# Designing a minibinder against the strand edge of SecB

An exposed β-strand offers a binder backbone hydrogen bonds, but almost any sequence can make those, so recognition depends on the side chains around them. On SecB, a bacterial protein-export chaperone, such a strand has a largely nonpolar helical surface on one side and a sheet rich in acidic residues on the other. A binder has to suit both.

Target sequence: MTDKKEASPENIGQVANTPIVIHAQYMKDLSFENPHAPQTFQGQGGNPEMDMNIEIDVQKLEDDRKSELYEVILKINASAKRADQTLFIVELAYAALVSVNADEKHHHPLLFVEVPHTIFPYARQIIADSTQGGGYIPLLLNPVDFKSMYLQRFADKTEKSAKSQNK

Starting binder: MTYEERFDEIYEKYEDLILEAEKPYRQSPRWAIVFTMKWVNGELVLEGAKVYTGAEIAAREAARRAARRARRRGGRRRR

Predicted complex (target, then binder):
């Protein structure tokens, strides 16, 4: 036993300061549509155009245990088209039930950056599997920099004296 | 760098803006950020971001489900 019980930081690389605990992960909704098969597989075409939304939806939960409990839903909606003909549409809502153990002022970045970052690989695999099942080369999404996307919303307001790198 | 140190760095740089962004969250138990992306030359490029709260999120979910239903009806003609 160290000097203190619960404040002891002898954890393996994730010191006693563990601001996020994921209690569960689960798929809330998945829809895959392949509306013009088999014709889309019979022809030749150029590269498809893709549109995508990534949504991070956070719900604070009321709990008799009086914990800082949230549901974080990572929603990924993607459609692929070629010459105005839809190839596929995939819509995923993948969620985590989390506790946040940090000062309240840090809850927002943790919920909108760290939780999505942690669960994204699982959501990515679900989308890849769905598009593969649809007969396409699996859509394996590139890694998403949730930190940069979150912070980008503030960059214009803080650039009065500083500018982003020009590289 | 530890997890706390990394978040302290973010907070130090953007503290006032983050606290301002948290105000609607404190008034609403539900908040969403939607990032729109476009496929450009083999990469997904961020086009924009928009914040939604409470009733707006519910309306967006209802619209998405209605659009899904409409696509499935439009793709299958009545006999």
């Amino acid at each position: 036993m160290t000097d203190k019980k619960e404040a002891s930081p002898e954890n393996i690389g994730q010191v006693a300061n563990t601001p996020i605990v994921i209690h569960a992960q689960y798929m809330k909704d998945l829809s895959f549509e392949n509306p013009h098969a088999p014709q889309t597989f019979q022809g030749q075409g150029g590269n498809p155009e893709m549109d995508m939304n990534i949504e991070i939806d956070v719900q604070k939960l009321e709990d008799d245990r009086k914990s800082e409990l949230y549901e974080v839903i990572l929603k990924i909606n993607a459609s692929a088209k070629r010459a105005d003909q839809t190839l596929f549409i995939v819509e995923l809502a993948y969620a985590a039930l989390v506790s946040v153990n940090a000062d309240e002022k840090h809850h927002h970045p943790l919920l909108f950056v760290e939780v999505p970052h942690t669960i994204f690989p699982y959501a990515r695999q679900i989308i890849a599997d769905s598009t593969q099942g649809g007969g396409y080369i699996p859509l394996l999404l590139n890694p998403v920099d949730f930190k940069s996307m979150y912070l980008q919303r503030f960059a214009d307001k803080t650039e009065k004296s500083a500018k982003s790198q020009n590289k | 760098m530890t997890y706390e140190e990394r978040f302290d760095e973010i907070y130090e740089k953007y503290e006032d803006l983050i606290l301002e962004a948290e105000k609607p969250y404190r008034q609403s138990p539900r908040w969403a950020i939607v990032f729109t992306m476009k496929w450009v030359n083999g990469e997904l490029v961020l086009e924009g971001a928009k914040v939604y709260t409470g009733a707006e999120i519910a309306a967006r979910e209802a619209a998405r489900r209605a659009a899904r239903r409409a696509r499935r009806r439009g793709g299958r003609r009545r006999r």

The 79-residue binder pairs its first strand with target residues 50–58. Its first helix lies against the target's helices, and its arginine-rich second helix crosses the sheet. Each variant changes the incumbent, meaning the best design so far, and every substitution is in the binder. All structures and outcomes here are model predictions, untested by experiment.

## 1. Trp31→Phe/Phe35→Val

Both positions lie in the pairing strand. Trp31 rests against target His108 and Phe112, and Phe35 against target Met149.

The variant is far less likely to bind, by the model, and is dropped. The backbone pairing and these contacts persist, and Phe31 also meets target Val58, but the first helix loses contacts with target Pro19, Leu110 and Glu114. Smaller side chains may let the binder settle differently, though neither substitution can be singled out.

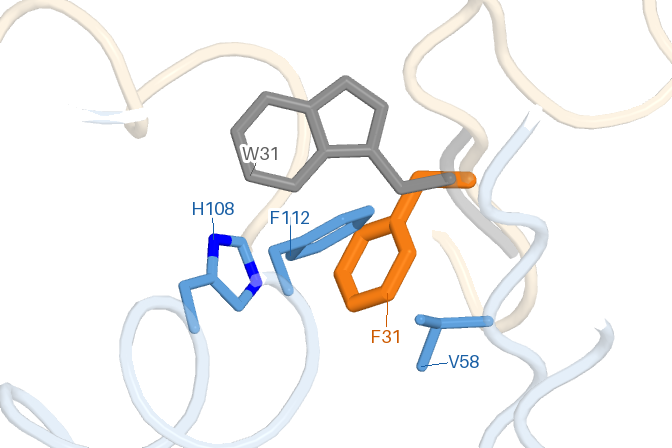
Trp31→Phe beside target Val58, His108 and Phe112, with the old side chain gray, the new one orange and target residues blue. These views use one predicted model apiece and draw its polar contacts as dashes; only those that persist from model to model count as bonds in the text.

## 2. Tyr3→Asn/Val34→His/Arg71→Thr

Tyr3, early in the first helix, touches target Pro19 and Glu114. Val34 lies over target Asn53 and Glu55, while Arg71 in the second helix forms salt bridges with target Glu33 and Glu91.

Predicted binding is reduced, so the incumbent stands. His34 adds a hydrogen bond to Glu55, but Asn3 and Thr71 make no lasting contact. Losing a long cationic side chain over the acidic sheet is one plausible cost.

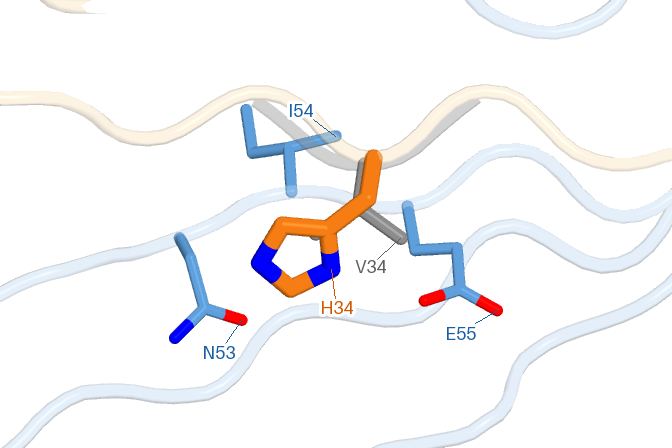
Val34→His with target Asn53, Ile54 and Glu55.

## 3. Glu4→Arg/Tyr25→His/Pro29→Glu

In the first helix, Glu4 grazes target Asn17 and Tyr25 grazes target His108. The loop residue Pro29 makes a backbone hydrogen bond with target Lys60.

These substitutions are predicted to impair binding and are not kept. Arg4 finds no partner, His25 remains marginal, and Glu29 adds a backbone-mediated hydrogen bond with target Gln59. Binder Arg6 loses its salt bridge to target Glu114, but the contacts offer no clear explanation.

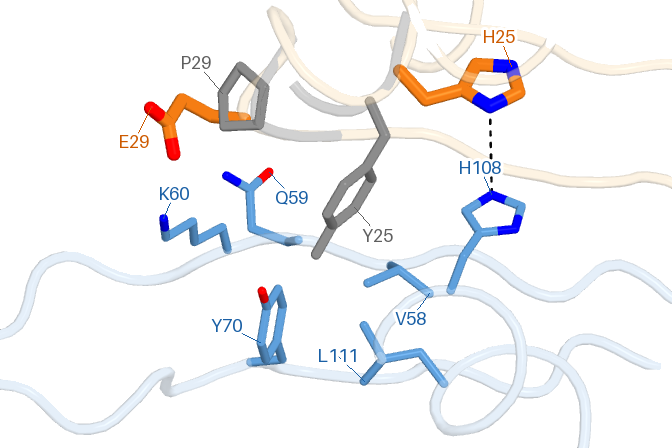
Pro29→Glu and Tyr25→His near target Val58, Gln59, Lys60, Tyr70, His108 and Leu111.

## 4. Tyr14→Val/Glu22→Ser/Arg72→Glu

Tyr14 covers target Leu151 and Phe154, and Glu22 leans on target His108. Arg72, in the second helix, bonds to target Ser31 and Glu33.

By the model, this variant is less likely to bind, and it is set aside. Val14 and Ser22 scarcely reach the target, and Glu72 puts a negative charge beside Glu33. Thinner packing and charge repulsion probably both contribute.

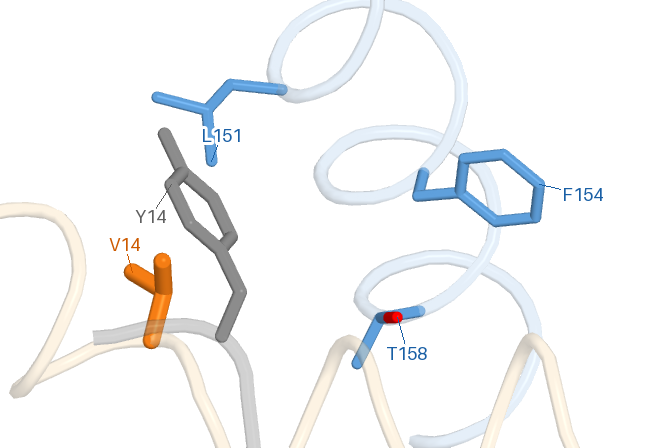
Tyr14→Val with target Leu151, Phe154 and Thr158.

## 5. Arg6→Glu/Glu22→Lys/Ala32→Val

Two first-helix charges are reversed: Arg6, paired with target Glu114, and Glu22, next to target His108. Ala32 sits in the strand against target Glu55 and Asp57.

Predicted binding is sharply reduced, and the incumbent stays. Glu6 switches to a salt bridge with target Lys147, while Lys22 and Val32 keep their predecessors' neighbors. Binder Tyr3, Ile10 and Tyr11 each lose a contact, suggesting a shifted helix. Valine may also crowd the acidic pair, although the size of the drop is not well explained.

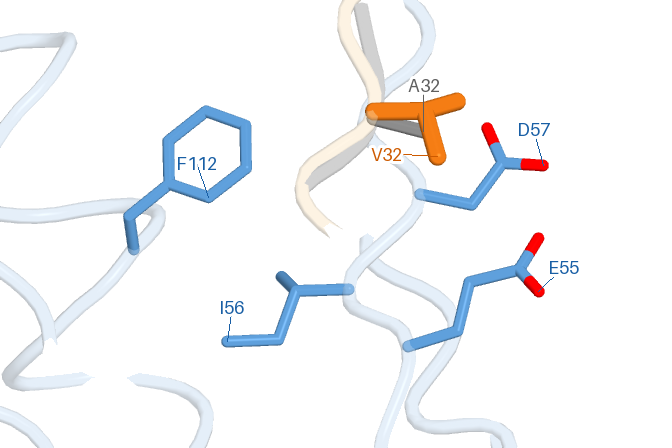
Ala32→Val among target Glu55, Ile56, Asp57 and Phe112.

## 6. Phe7→Tyr/Glu61→Gly/Arg68→Tyr

Phe7 touches target Leu110. In the second helix, Glu61 pairs with target Lys75 while lying near target Asp57, and Arg68 bridges target Asp29 and Glu91.

The combination is predicted to impair binding and is discarded. Tyr7 trades its nonpolar contact for a hydrogen bond to target Glu114, Gly61 touches nothing steadily, and Tyr68 retains only a contact with target Ser31. The lost salt bridges are a likely cause, and glycine may also loosen the helix.

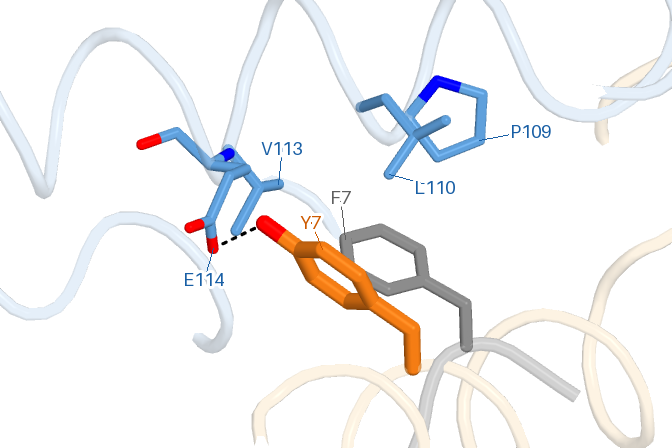
Phe7→Tyr near target Pro109, Leu110, Val113 and Glu114.

## 7. Phe35→Tyr/Trp39→Leu

Along the pairing strand, Phe35 lies against target Met149 and Trp39 against target Met50.

Predicted binding is improved, and this variant becomes the incumbent. Tyr35 keeps Met149 and also touches target Ile56, while Leu39 preserves the backbone bond and packing with Met50. The longer aromatic side chain may fill the space between target strand and helix better, but leucine could share the credit.

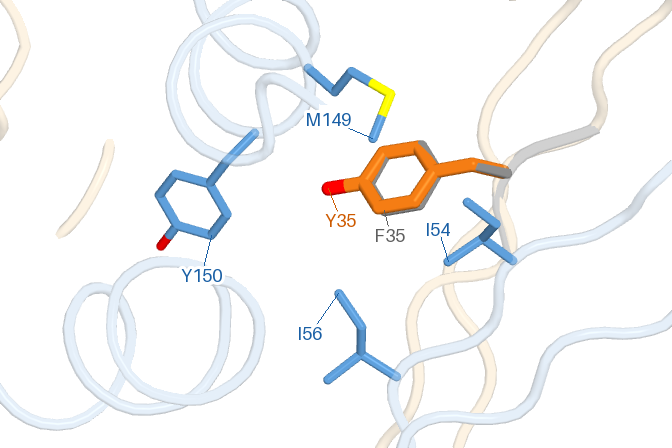
Phe35→Tyr with target Ile54, Ile56, Met149 and Tyr150.

## 8. Pro29→Arg/Val34→Phe/Ile57→Tyr

Pro29 has backbone-mediated bonds with target Gln59 and Lys60, and Val34 covers target Asn53 and Glu55. Ile57, in the second helix, only brushes target Glu55 and Asp57.

The model makes this variant less likely to bind, so it goes no further. Arg29 lies along Lys60, Phe34 keeps the same neighbors, and Tyr57 hydrogen-bonds to target Asp57 and Lys75. However, binder Thr36 and Leu39 lose their hydrogen bonds to the target strand. Added bulk over the sheet may pry that end of the pairing open.

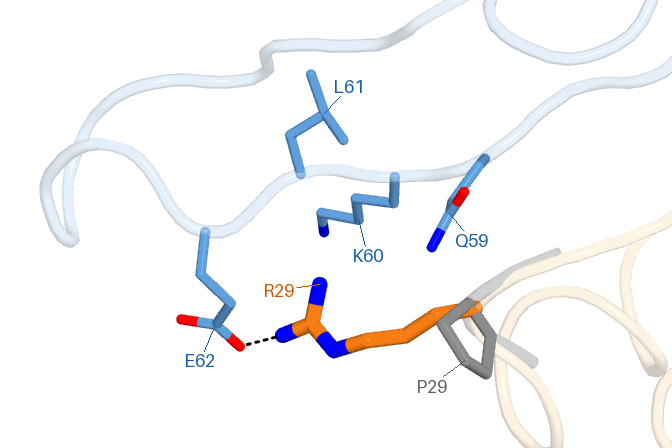
Pro29→Arg beside target Gln59, Lys60, Leu61 and Glu62.

## 9. Tyr11→Lys/Ala32→His/Leu44→Phe

Tyr11 meets target Lys105 and Pro109, and Ala32 faces target Glu55 and Asp57. Leu44, in the second strand, touches target Met52.

Predicted binding is reduced, leaving the incumbent in place. His32 hydrogen-bonds to Glu55 and Phe44 extends to target Met50 and Leu141, but Lys11 disengages and nearby helix contacts disappear. Lysine may be poorly placed near Lys105. As in variant 5, a larger residue at 32 accompanies a decline, hinting at limited room.

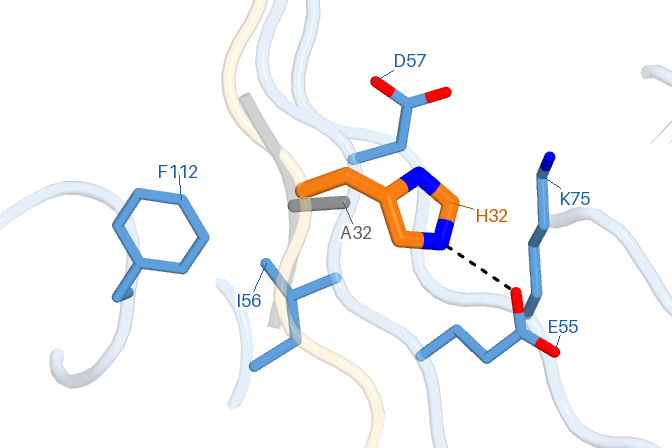
Ala32→His with target Glu55, Ile56, Asp57, Lys75 and Phe112.

## 10. Glu15→Ala/Lys38→His

Glu15 in the first helix forms a salt bridge with target Lys105. Lys38 in the strand makes only glancing contact with target Met50 and Asp51.

Predicted binding is essentially unchanged, and the incumbent is retained. Ala15 gives up the salt bridge, while His38 gains a hydrogen bond to Asp51. These effects may cancel, or both contacts may matter little.

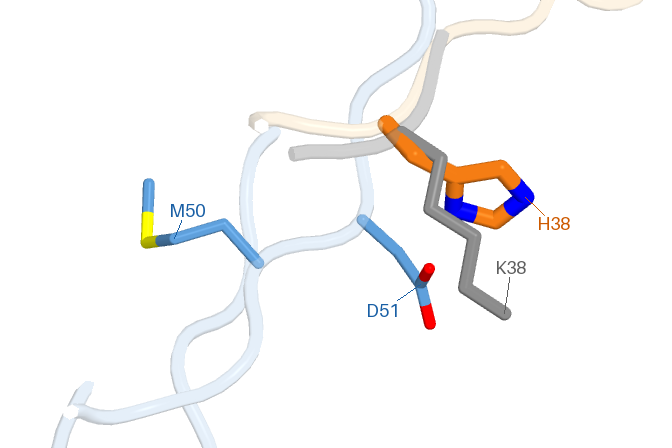
Lys38→His next to target Met50 and Asp51.

## 11. Pro29→Lys/Trp31→Gln/Ile57→Val

Pro29 bonds with target Gln59 and Lys60, and Trp31 sits among target Val58, Tyr70, His108 and Phe112. Ile57 lightly touches target Glu55 and Asp57.

This set is predicted to improve binding and is carried forward. Gln31 hydrogen-bonds to His108 and still touches Phe112. Lys29 keeps the backbone bond to Lys60 despite their like charges, and Val57 stays marginal. Binder Ile10, Tyr14 and Tyr25 gain contacts, so removing the bulky indole may let the first helix seat more closely. Glutamine also offers polar bonding that phenylalanine in variant 1 lacks, but its effect is not isolated.

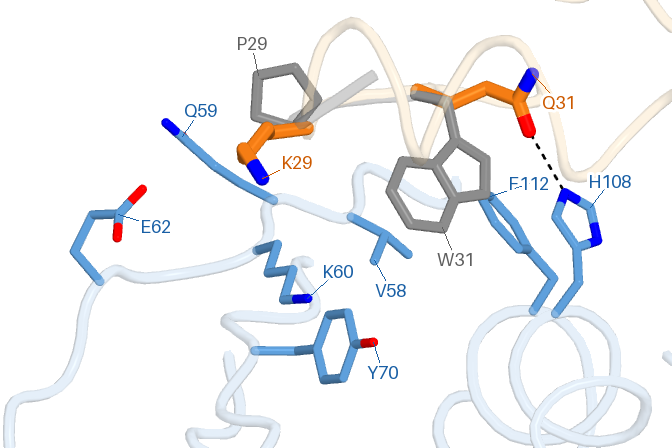
Trp31→Gln and Pro29→Lys with target Val58, Gln59, Lys60, Glu62, Tyr70, His108 and Phe112.

## 12. Glu9→Arg/Leu17→Ala/Ala49→Ser

In the first helix, Glu9 has no steady partner and Leu17 touches target Phe154 and Lys157. Ala49, in the second strand, lies against target Arg153.

By the model, the variant is about as likely to bind as the incumbent, which stays. Arg9 is also unengaged, Ala17 still reaches Phe154, and Ser49 hydrogen-bonds to Arg153, while a few contacts elsewhere fade. Position 17 seems to need little bulk.

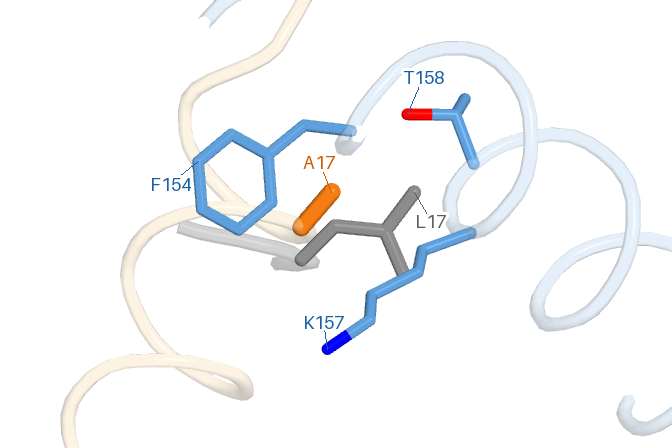
Leu17→Ala near target Phe154, Lys157 and Thr158.

## 13. Arg26→Lys/Tyr35→Leu/Arg68→Asn

Arg26, late in the first helix, pairs with target Glu104, and Tyr35 rests on target Met149. Arg68 bonds to target Asp29, Ser31 and Glu91.

These changes are predicted to impair binding severely and are rejected. Lys26 keeps its salt bridge, but Asn68 manages only a hydrogen bond to Glu91. Leu35 touches target Ile54 and Met149, yet binder Tyr14 and Ile18 come away from target Phe154. Together with variant 1, this suggests that a ring at 35 supports the first helix's position. The lost charge at 68 may add to the cost, as in variant 6.

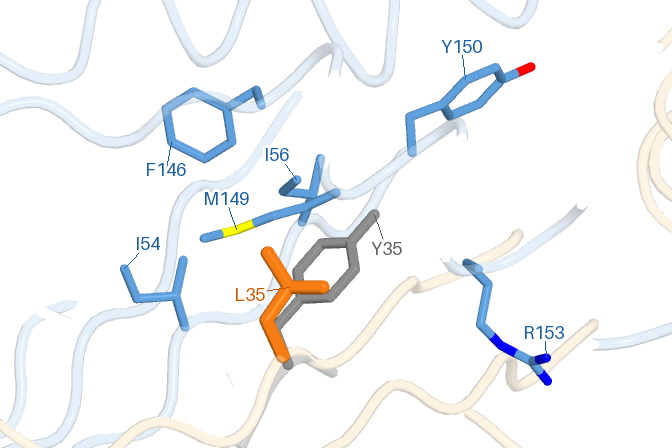
Tyr35→Leu among target Ile54, Ile56, Phe146, Met149, Tyr150 and Arg153.

## 14. Tyr11→Met/Lys29→Ala/Met37→Val

Tyr11 contacts target Lys105, His106 and Pro109, with a hydrogen bond to the Lys105 backbone. Lys29 lies beside target Lys60, and Met37 in the strand touches target Met149.

There is no real change in predicted binding, so the incumbent remains. Met11 holds Lys105 and His106, Ala29 keeps its backbone bond, and Val37 packs against target Met52 instead of Met149. The tyrosine hydroxyl and the lysine side chain both appear dispensable.

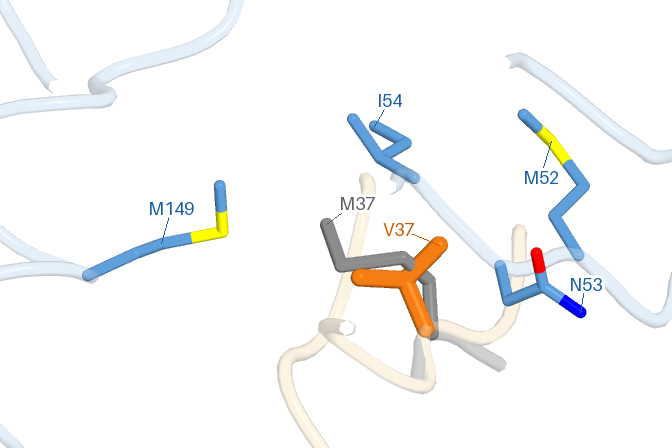
Met37→Val with target Met52, Asn53, Ile54 and Met149.

## 15. Leu17→Ala/Tyr25→Phe/Met37→Phe

Leu17 touches target Phe154 and Lys157, Tyr25 meets target Tyr70 and His108, and Met37 rests on target Met149.

The variant is more likely to bind, by the model, and replaces the incumbent. Ala17 retains Phe154, Phe25 adds target Val58 and Leu111 to its contacts, and Phe37 spans target Met52, Ile54 and Met149. Since Ala17 also appears in the neutral variant 12, fuller nonpolar packing by the phenylalanines is the likelier explanation, though their shares are unknown.

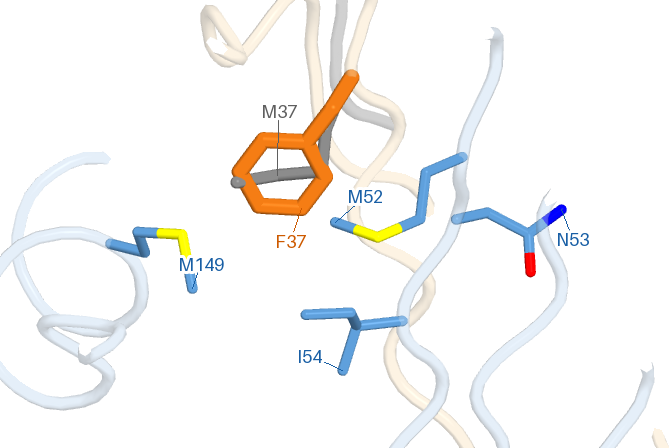
Met37→Phe with target Met52, Asn53, Ile54 and Met149.

## The resulting design

The best design is variant 15, which also carries the substitutions of variants 7 and 11. Its interface is modelled with confidence, and its predicted binding is greatly improved over the start.

Final binder: MTYEERFDEIYEKYEDAILEAEKPFRQSKRQAIVYTFKLVNGELVLEGAKVYTGAEVAAREAARRAARRARRRGGRRRR

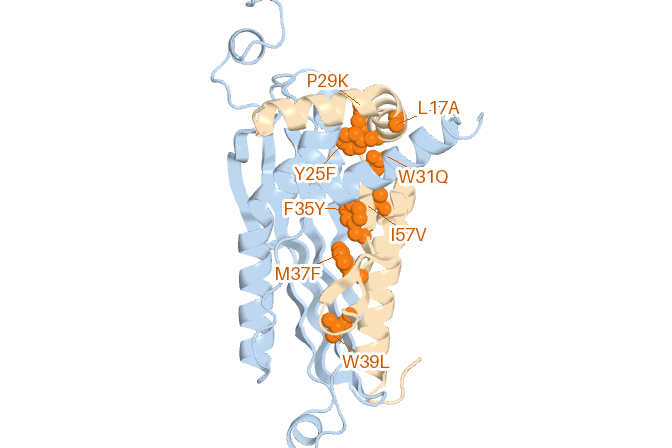
The whole final complex, with the target pale blue, the binder pale orange and side chains that differ from the start as orange spheres.

## What the target asks of a binder

Because the substitutions come in groups, preferences at single positions are inferences. The predictions favor unbroken backbone pairing from binder positions 29 to 39 along target residues 60 to 50. On the nonpolar side, they favor aromatic rings at binder 35 and 37 against target Met149, phenylalanine at 25 near target Val58 and Leu111, and Tyr14 over target Leu151 and Phe154. Glutamine suits binder 31, where it can bond to target His108.

Over the acidic sheet, the predictions favor keeping binder Arg68, Arg71 and Arg72 opposite target Asp29, Glu33 and Glu91, with compact side chains at binder 32, 34 and 57. Binder 17 and 29 tolerate alanine, and 11 accepts tyrosine or methionine.

The changes to avoid, by the same predictions, are an aliphatic residue at binder 35, lysine at 11, extra bulk over the sheet, and removal or reversal of those arginine charges. A new hydrogen bond is no guarantee of improvement when packing or salt bridges are lost with it.